The target is a DUF4286 family protein from Sphingomonadaceae.

Target sequence: MASYILVVPSNAKPGQDEEYNRWYDDTHLGDLLAIPGVTKGRRFNADPASPSPPEANYLAIYEIEAEDGAEVLAELGRRAQAGEMEISPTLDTASARMMLYKAR

Starting antibody Fv, numbered sequentially along each chain: VH: QVQLVQSGAEVKKPGSSVKVSCKASGGSSNIKAASWVRQAPGQGLEWMGGISLFYGTINYAQKFQGRVTITADESTSTAYMELSSLRSEDTAVYYCARGIHDLPSPYILDIWGQGTMVTVSS VL: DIQMTQSPSTLSASVGDRVTITCRASQSIKNLLAWYQQKPGKAPKLLIYKASTLQSGVPSRFSGSGSGTEFTLTISSLQPDDFATYYCQQSKDPPVTFGGGTKVEIK

A model of the two together, with the target as the first chain:
Amino acid sequence: MASYILVVPSNAKPGQDEEYNRWYDDTHLGDLLAIPGVTKGRRFNADPASPSPPEANYLAIYEIEAEDGAEVLAELGRRAQAGEMEISPTLDTASARMMLYKAR
Amino acid sequence: QVQLVQSGAEVKKPGSSVKVSCKASGGSSNIKAASWVRQAPGQGLEWMGGISLFYGTINYAQKFQGRVTITADESTSTAYMELSSLRSEDTAVYYCARGIHDLPSPYILDIWGQGTMVTVSS
Amino acid sequence: DIQMTQSPSTLSASVGDRVTITCRASQSIKNLLAWYQQKPGKAPKLLIYKASTLQSGVPSRFSGSGSGTEFTLTISSLQPDDFATYYCQQSKDPPVTFGGGTKVEIK
């Protein structure tokens, strides 16, 4: 059993932030938390005080407890690709990244 | 304006291997998801496998499991398919195809390479 | 594996005709179906995905409908450029599977 964080920066498509944030807050966080091993999720805004520009306007961080974090990512992919998770058309998919870090 | 350019035609002997490359050029988009689909002469389309760099996943059709390896290099925008233990039934045109960009899915194929003819004969 | 049954296998039509091609899945694929057009010696071209979403640059005479197990591609007024082979493809679960194709020929 190991601890990870999954770091997910992303943007809304231009002019679609309200609907994107509604979908993310009301649907997407819950869908991620439903994946076995995902224990917490929280969203953040880019802050103008940041010395370097944040990668995106929005960031989600998920905490994961699993024997192998790659299996959690594979289940996430399976659900998304099979239409078992709603992916809003307001998500700028090109801006989105998923970065997995394992606890030291 | 994105194009997928595949490596050239190959003639192979039974028992050998072939590796086909597929490079994306033009536009600003990288390959985030790709599939390989083959078509034997006069036949329909047959999916061999797909890769998603976004999710870090690879899936192969059972028929090719153990003989096919699909890889991608995001830094060079190039995908590769290697098929081993070739037989005459593997004679086909091999296509690479990009998964649709708005959904990083290897299953919806919005841009296709020109195809690579692989002929397996003794 | 999800089997895709496409009909008819060959269809003869004239310019201006309304053409309908059907595709059945062996189990529900929700709306996760794509349609491709292929001309001899050329790679397939995506026409429609998610059953009814038209790919950019595809003429509006093409439309798709259906969900679950039954899907239809319609060409409202066939043009000379539309004589080709059409394939449906389920995009829900690997292994990805294609229908057997429908060749649309000039009558």

All structures here are computed, as is every verdict on whether a mutation strengthens, weakens or preserves binding; nothing was measured.

## Mutant 1: VH p.Ser105Asn

VH Ser105, in CDR-H3, only grazes target Gln81. Replacing it with asparagine is computed to be favorable, and this mutant becomes the incumbent. Asn105 packs against Gln81 and hydrogen-bonds to its backbone, probably because the longer amide spans a gap that serine's hydroxyl cannot.

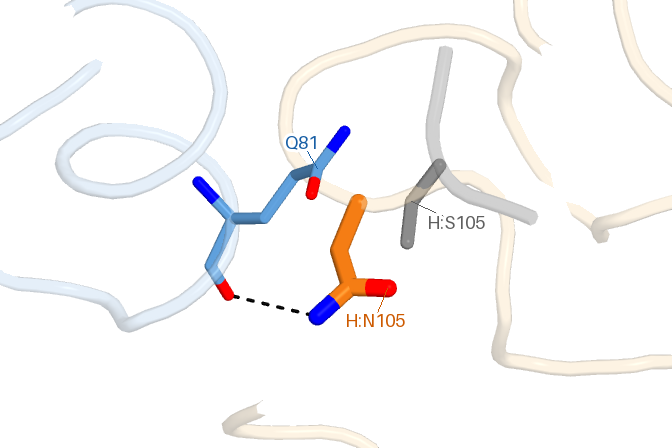
VH p.Ser105Asn beside target Gln81, with the old side chain gray, the new one orange and the target blue. In every panel, a dashed line is a polar contact in that particular model; the text goes by what most predictions agree on, which may be fewer bonds.

## Mutant 2: VL p.Ser91Pro and p.Lys92His

In CDR-L3, VL Ser91 brushes target Gln81 and VL Lys92 rests against target Ala82. The pair gives a predicted loss and is dropped. His92 keeps the packing and adds a hydrogen bond to the Ala82 backbone, but Pro91 makes no stable contact and VH Asn105 stops packing on Gln81. Proline's restricted backbone may distort the loop, though the two effects cannot be separated.

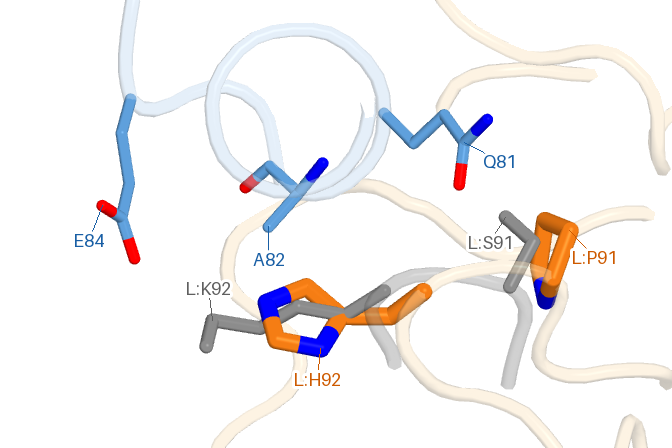
VL p.Ser91Pro and p.Lys92His with target Gln81, Ala82 and Glu84.

## Mutant 3: VH p.Lys32Arg and VL p.Lys92His

VH Lys32, in CDR-H1, hardly reaches target Ala94, while VL Lys92 lies against target Ala82. The result is a predicted gain, so both mutations join Asn105 in the incumbent.

Arg32 hydrogen-bonds to the backbone of target Thr93 and Ala96, and His92 retains the Ala82 packing. VL Lys30 gains a bond to the Ala82 backbone, while VH Thr57 leaves target Ala74. Arginine's flat guanidinium can donate to several carbonyls at once, which plausibly suits this loop, but the credit belongs to the pair.

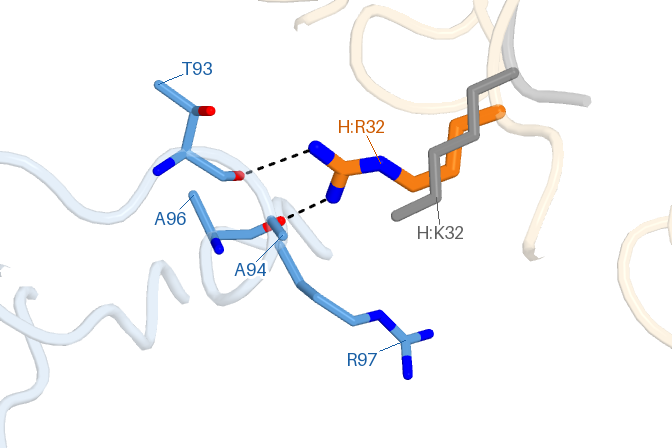
VH p.Lys32Arg with target Thr93, Ala94, Ala96 and Arg97.

## Mutant 4: VH p.Leu103Pro and VL p.Ser91Thr

VH Leu103, in CDR-H3, packs against target Thr93, and VL Ser91 skims target Gln81. Changing both is computed to be unfavorable.

Thr91 remains marginal, while Pro103 moves onto target Ile87. Its neighbor VH Pro104 loses target Ala80 and Ile87, and VH Phe54 loses target Arg97. New contacts appear, including a salt bridge from VH Asp102 to target Lys13, but they apparently do not repay the lost packing.

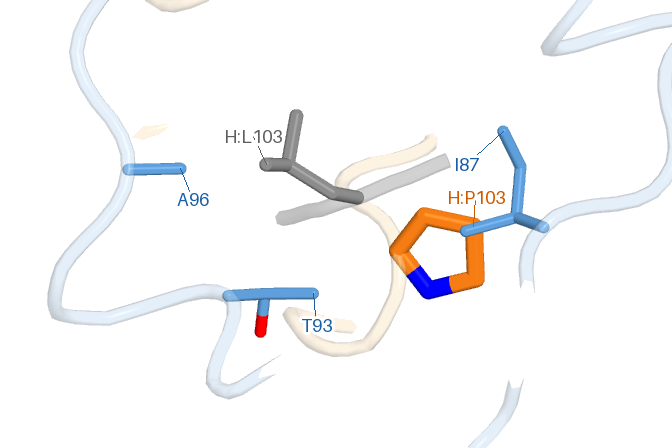
VH p.Leu103Pro with target Ile87, Thr93 and Ala96.

## Mutant 5: VH p.Phe54Tyr and VL p.Leu32Phe

VH Phe54, in CDR-H2, covers target Ala96, Arg97 and Met98. VL Leu32, in CDR-L1, sits against target Ala82. Enlarging both brings a large predicted loss.

The contacts do not explain it: Tyr54 keeps all three partners, and Phe32 adds target Gly83 to Ala82. A poorly accommodated hydroxyl or crowding by the new ring is possible, but either is a guess.

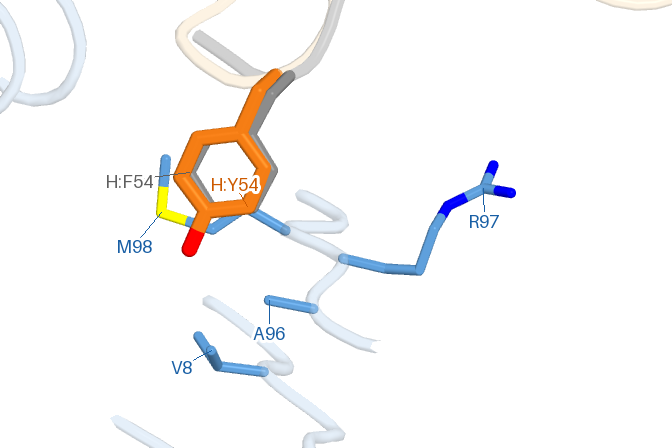
VH p.Phe54Tyr with target Val8, Ala96, Arg97 and Met98.

## Mutant 6: VL p.Lys30Val and p.His92Tyr

In the incumbent, VL Lys30 of CDR-L1 bonds to the backbone of target Ala82 and forms a salt bridge with target Glu84. VL His92 packs on Ala82. This combination is computed to be strongly unfavorable.

The mutant cannot be placed reliably on the target, so its contacts are unknown. Valine can make neither of lysine's polar interactions and tyrosine needs more room than histidine, so either could contribute.

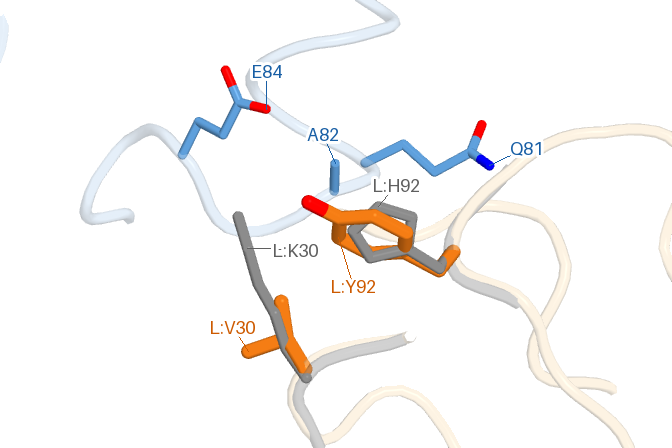
VL p.Lys30Val and p.His92Tyr laid onto the incumbent's pose, with target Gln81, Ala82 and Glu84.

## Mutant 7: VH p.Asn30Ser and p.Leu103Ala

VH Asn30, in CDR-H1, has no lasting target contact, whereas VH Leu103 leans on target Thr93. A large predicted loss follows. Ser30 is equally detached, Ala103 scarcely reaches Thr93, and VL His92 loses target Ala82. Removing leucine's nonpolar bulk is the likelier cause, although position 30 could affect loop shape indirectly.

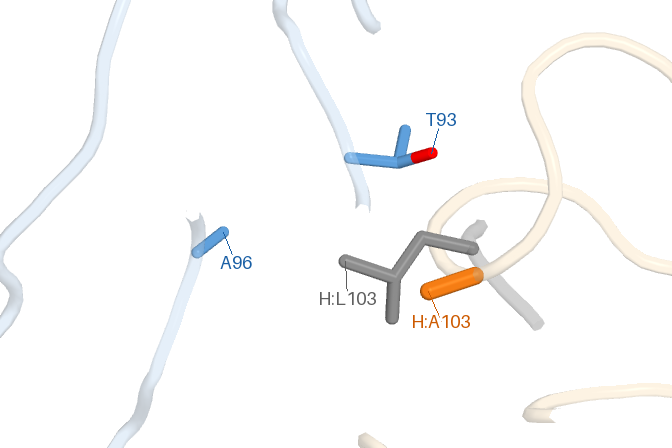
VH p.Leu103Ala with target Thr93 and Ala96.

## Mutant 8: VH p.Arg32Ala

VH Arg32 bonds to the backbone of target Thr93 and Ala96. Trimming it to alanine is computed to be highly unfavorable. Ala32 makes no persistent contact. With nothing else mutated, this is direct evidence that the arginine matters in the model, most likely through its reach and hydrogen bonds.

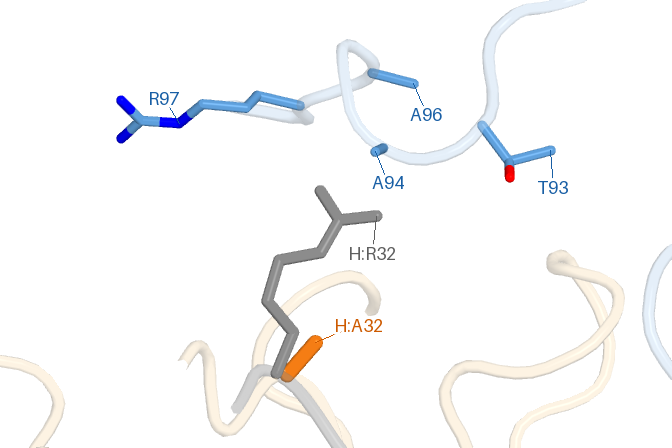
VH p.Arg32Ala with target Thr93, Ala94, Ala96 and Arg97.

## Mutant 9: VH p.Asn105His and p.Pro106Val

VH Asn105 packs and hydrogen-bonds at target Gln81, which neighboring VH Pro106 touches only lightly. Together these mutations produce a large predicted loss.

The pose shifts. His105 bonds to the backbone of target Ala80 and packs on Ala80 and Ile87, while Val106 takes up Gln81. Other contacts form, but VH Pro104 loses Ala80 and Ile87, and VL Lys30 loses its bond to target Ala82. The bulkier histidine may displace Pro104, or removing Pro106 may loosen the loop.

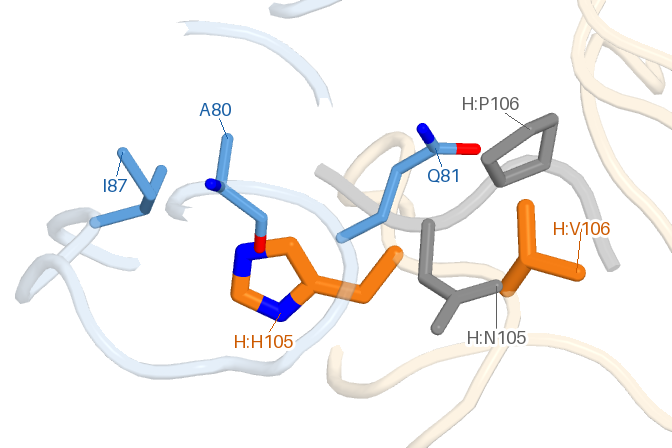
VH p.Asn105His and p.Pro106Val with target Ala80, Gln81 and Ile87.

## Mutant 10: VH p.Arg32Trp

Here tryptophan replaces the arginine that bonds to the backbone of target Thr93 and Ala96. The predicted loss is large. Trp32 packs against Thr93 but makes neither bond. Taken with alanine, this suggests that the site needs well-placed hydrogen-bond donors and that bulk cannot substitute for them.

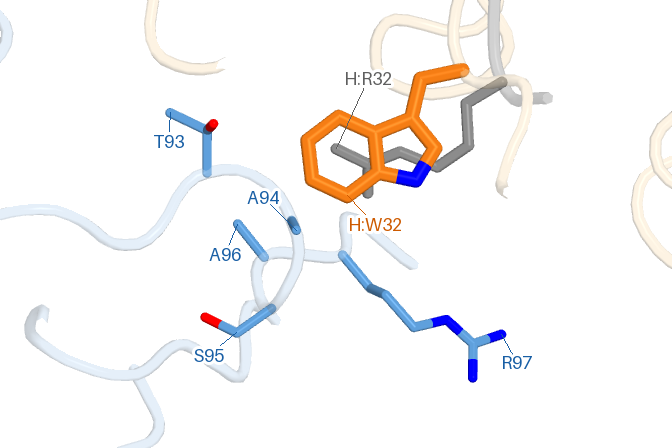
VH p.Arg32Trp with target Thr93 through Arg97.

## Mutant 11: VH p.Leu103Tyr and p.Pro104Gln

VH Leu103 contacts target Thr93, and VH Pro104 nestles against target Ala80 and Ile87. The double mutant is computed to be very unfavorable.

Tyr103 spans Ile87 and Thr93, while Gln104 keeps only Ile87. VH Arg32 loses its bond to Thr93, VH Asn105 its bond to target Gln81, and VH Phe54 its packing on target Arg97. A bulkier, less constrained CDR-H3 may be unsettling the surrounding contacts.

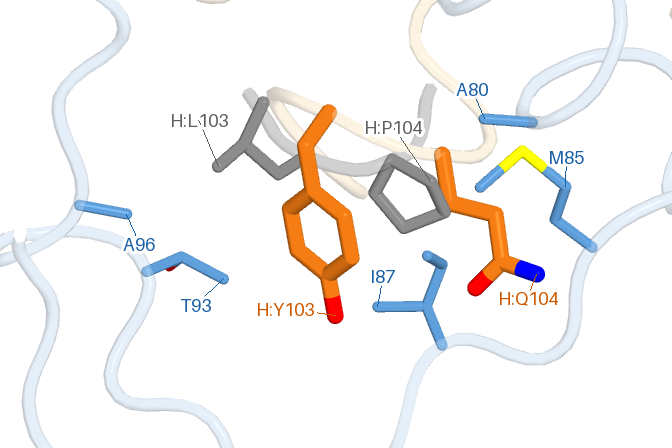
VH p.Leu103Tyr and p.Pro104Gln with target Ala80, Met85, Ile87, Thr93 and Ala96.

## Mutant 12: VL p.Leu32Val and p.Pro94Asn

VL Leu32 packs against target Ala82, and VL Pro94, in CDR-L3, is just within reach of target Gln81. This pair yields a predicted gain, and both enter the incumbent.

Asn94 hydrogen-bonds to Gln81, while Val32 only skims target residues 81 to 83. VH Thr57 recovers target Ala74, and VL Lys30 gives up its bond to the Ala82 backbone. Offering glutamine an amide partner is a plausible explanation, though valine's share is unknown.

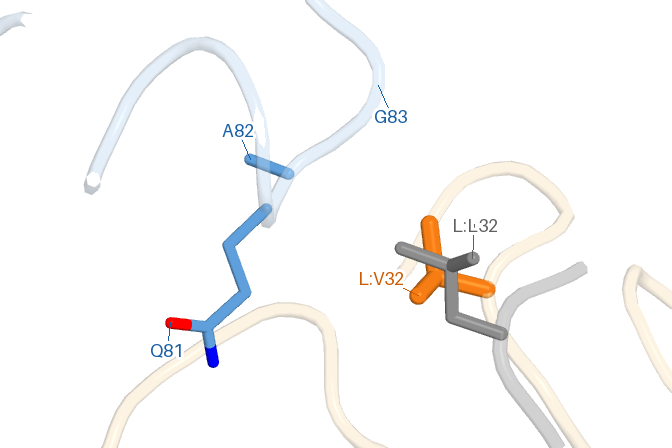
VL p.Leu32Val with target Gln81, Ala82 and Gly83.

## Mutant 13: VH p.Arg32Asp and VL p.Asn94Val

Both old residues make hydrogen bonds: VH Arg32 to the backbone of target Thr93 and Ala96, and VL Asn94 to target Gln81. Replacing them is computed to be strongly unfavorable.

Asp32 has no stable contact, Val94 merely brushes Gln81, and VH Leu103 comes off Thr93. A short carboxylate cannot donate to carbonyls and valine's side chain cannot hydrogen-bond, so both may contribute.

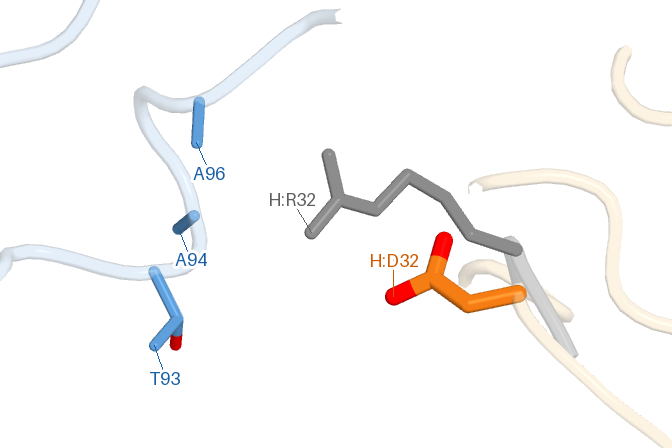
VH p.Arg32Asp with target Thr93, Ala94 and Ala96.

## Mutant 14: VH p.Tyr55Leu and VL p.Asp93Ser

VH Tyr55, in CDR-H2, lies across target Leu76, Gly77, Ala80 and Met98. VL Asp93, in CDR-L3, grazes target Gln81. The outcome is a large predicted loss.

Ser93 stays peripheral, and Leu55 holds only Met98. VH Thr57 leaves target Ala74, and VH Arg32 and Leu103 both lose target Thr93, despite new polar contacts from VH His101 and Asp102. A flat ring probably covers the helix at Gly77 better than a branched side chain can.

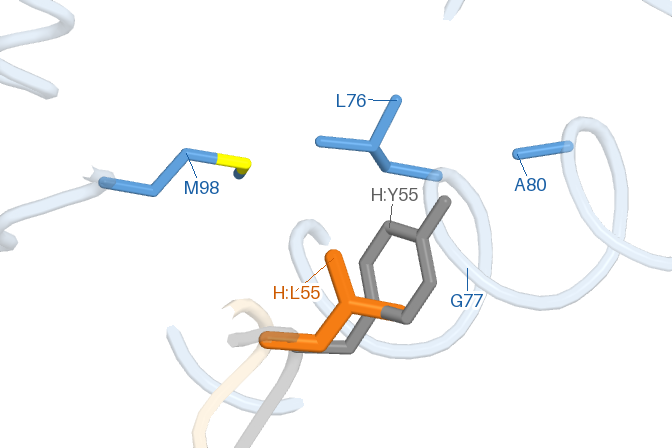
VH p.Tyr55Leu with target Leu76, Gly77, Ala80 and Met98.

## Mutant 15: VH p.Tyr55Phe and p.Pro104Ile

VH Tyr55 and VH Pro104 share target Ala80. The tyrosine also covers target Leu76, Gly77 and Met98, and the proline target Ile87. This mutant is computed to be unfavorable.

Both new residues lose Ala80 while keeping their other partners. Phenylalanine preserves more packing than leucine did, supporting a need for a ring, but the missing hydroxyl and missing proline cannot be weighed separately.

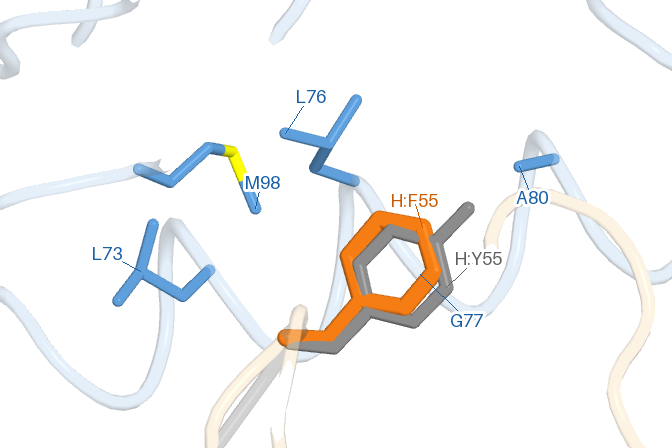
VH p.Tyr55Phe with target Leu73, Leu76, Gly77, Ala80 and Met98.

## Mutant 16: VH p.Arg32Ile and VL p.Asp93Glu

VH Arg32 holds the backbone of target Thr93 and Ala96, while VL Asp93 has only a glancing contact with target Gln81. Mutating both gives a predicted loss.

Glu93 remains marginal and Ile32 makes no lasting contact, again pointing to the missing donors. VH Tyr55 loses target Leu76 and VH Leu103 loses Thr93, although VH His101 gains a backbone bond there. Why this costs less than the other Arg32 replacements is unclear.

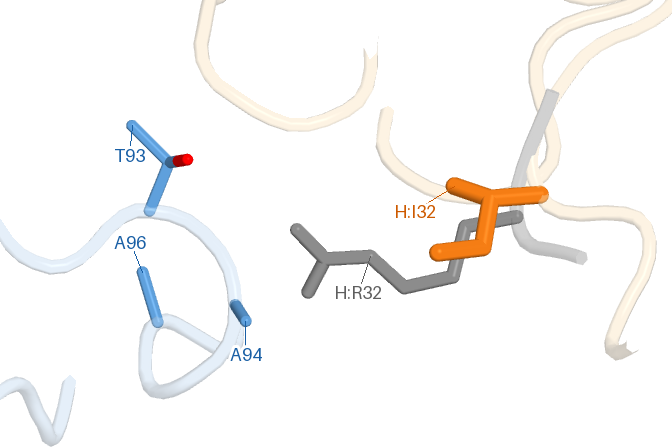
VH p.Arg32Ile with target Thr93, Ala94 and Ala96.

## Mutant 17: VH p.Leu103Arg and VL p.Asn94Asp

VH Leu103 rests on target Thr93, and VL Asn94 hydrogen-bonds to target Gln81. Introducing charges at both is computed to be highly unfavorable.

Asp94 keeps the Gln81 bond, but Arg103 finds no stable partner. VH Arg32 trades its Thr93 bond for one to target Ala94, and VH His101 bonds to Thr93. Lost leucine packing is a reasonable suspect, though the new charge on Asp94 may also cost something.

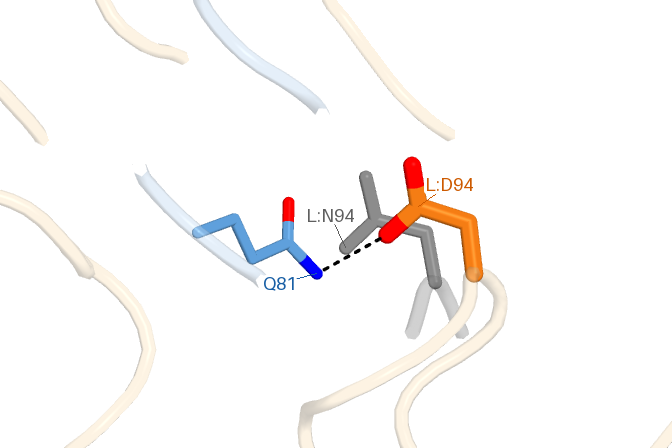
VL p.Asn94Asp with target Gln81.

## What the predictions favor

The best design is mutant 12, carrying VH p.Lys32Arg and p.Ser105Asn with VL p.Leu32Val, p.Lys92His and p.Pro94Asn. It shows a large predicted gain over the start, and its interface is modelled with confidence.

Final sequence: VH: QVQLVQSGAEVKKPGSSVKVSCKASGGSSNIRAASWVRQAPGQGLEWMGGISLFYGTINYAQKFQGRVTITADESTSTAYMELSSLRSEDTAVYYCARGIHDLPNPYILDIWGQGTMVTVSS VL: DIQMTQSPSTLSASVGDRVTITCRASQSIKNVLAWYQQKPGKAPKLLIYKASTLQSGVPSRFSGSGSGTEFTLTISSLQPDDFATYYCQQSHDNPVTFGGGTKVEIK

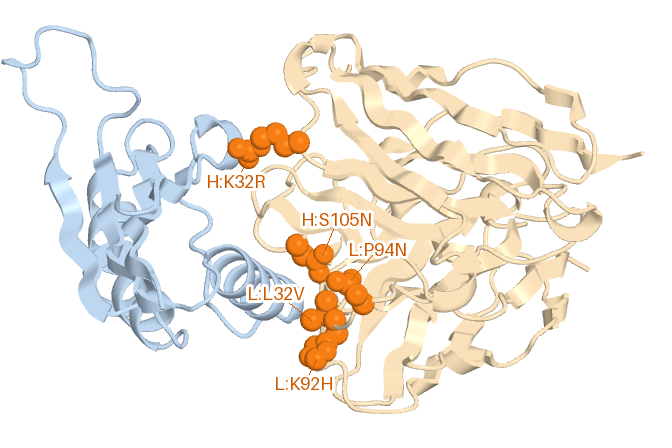
The whole final complex, with the target pale blue, the antibody pale orange and the side chains that differ from the start as orange spheres.

The predictions favor two polar anchors. At the backbone of target Thr93 and Ala96, they call for a long side chain with several donors, supplied by VH Arg32. Around target Gln81, they favor compact amides at VH 105 and VL 94, supported by VH Tyr107 packing and a backbone bond from VL Ser91. Only Arg32 and Asn105 were tested through single mutations, so the other preferences are less certain.

The rest is mostly close packing. Aromatic rings suit VH 54, over target residues 96 to 98, and VH 55, over target Leu76, Gly77, Ala80 and Met98. VH Leu103 provides medium nonpolar bulk at target Thr93, and VH Pro104 a rigid fit against target Ala80 and Ile87. At the edges, VH Thr57 meets target Ala74 and VL His92 meets target Ala82.

The predictions argue against short, acidic or hydrophobic replacements for VH Arg32, losing the ring at VH 55, and reshaping VH 103 to 106. Larger aromatics near target Ala82 and removal of VL Lys30 also call for caution. New contacts count for little here when they displace the established ones.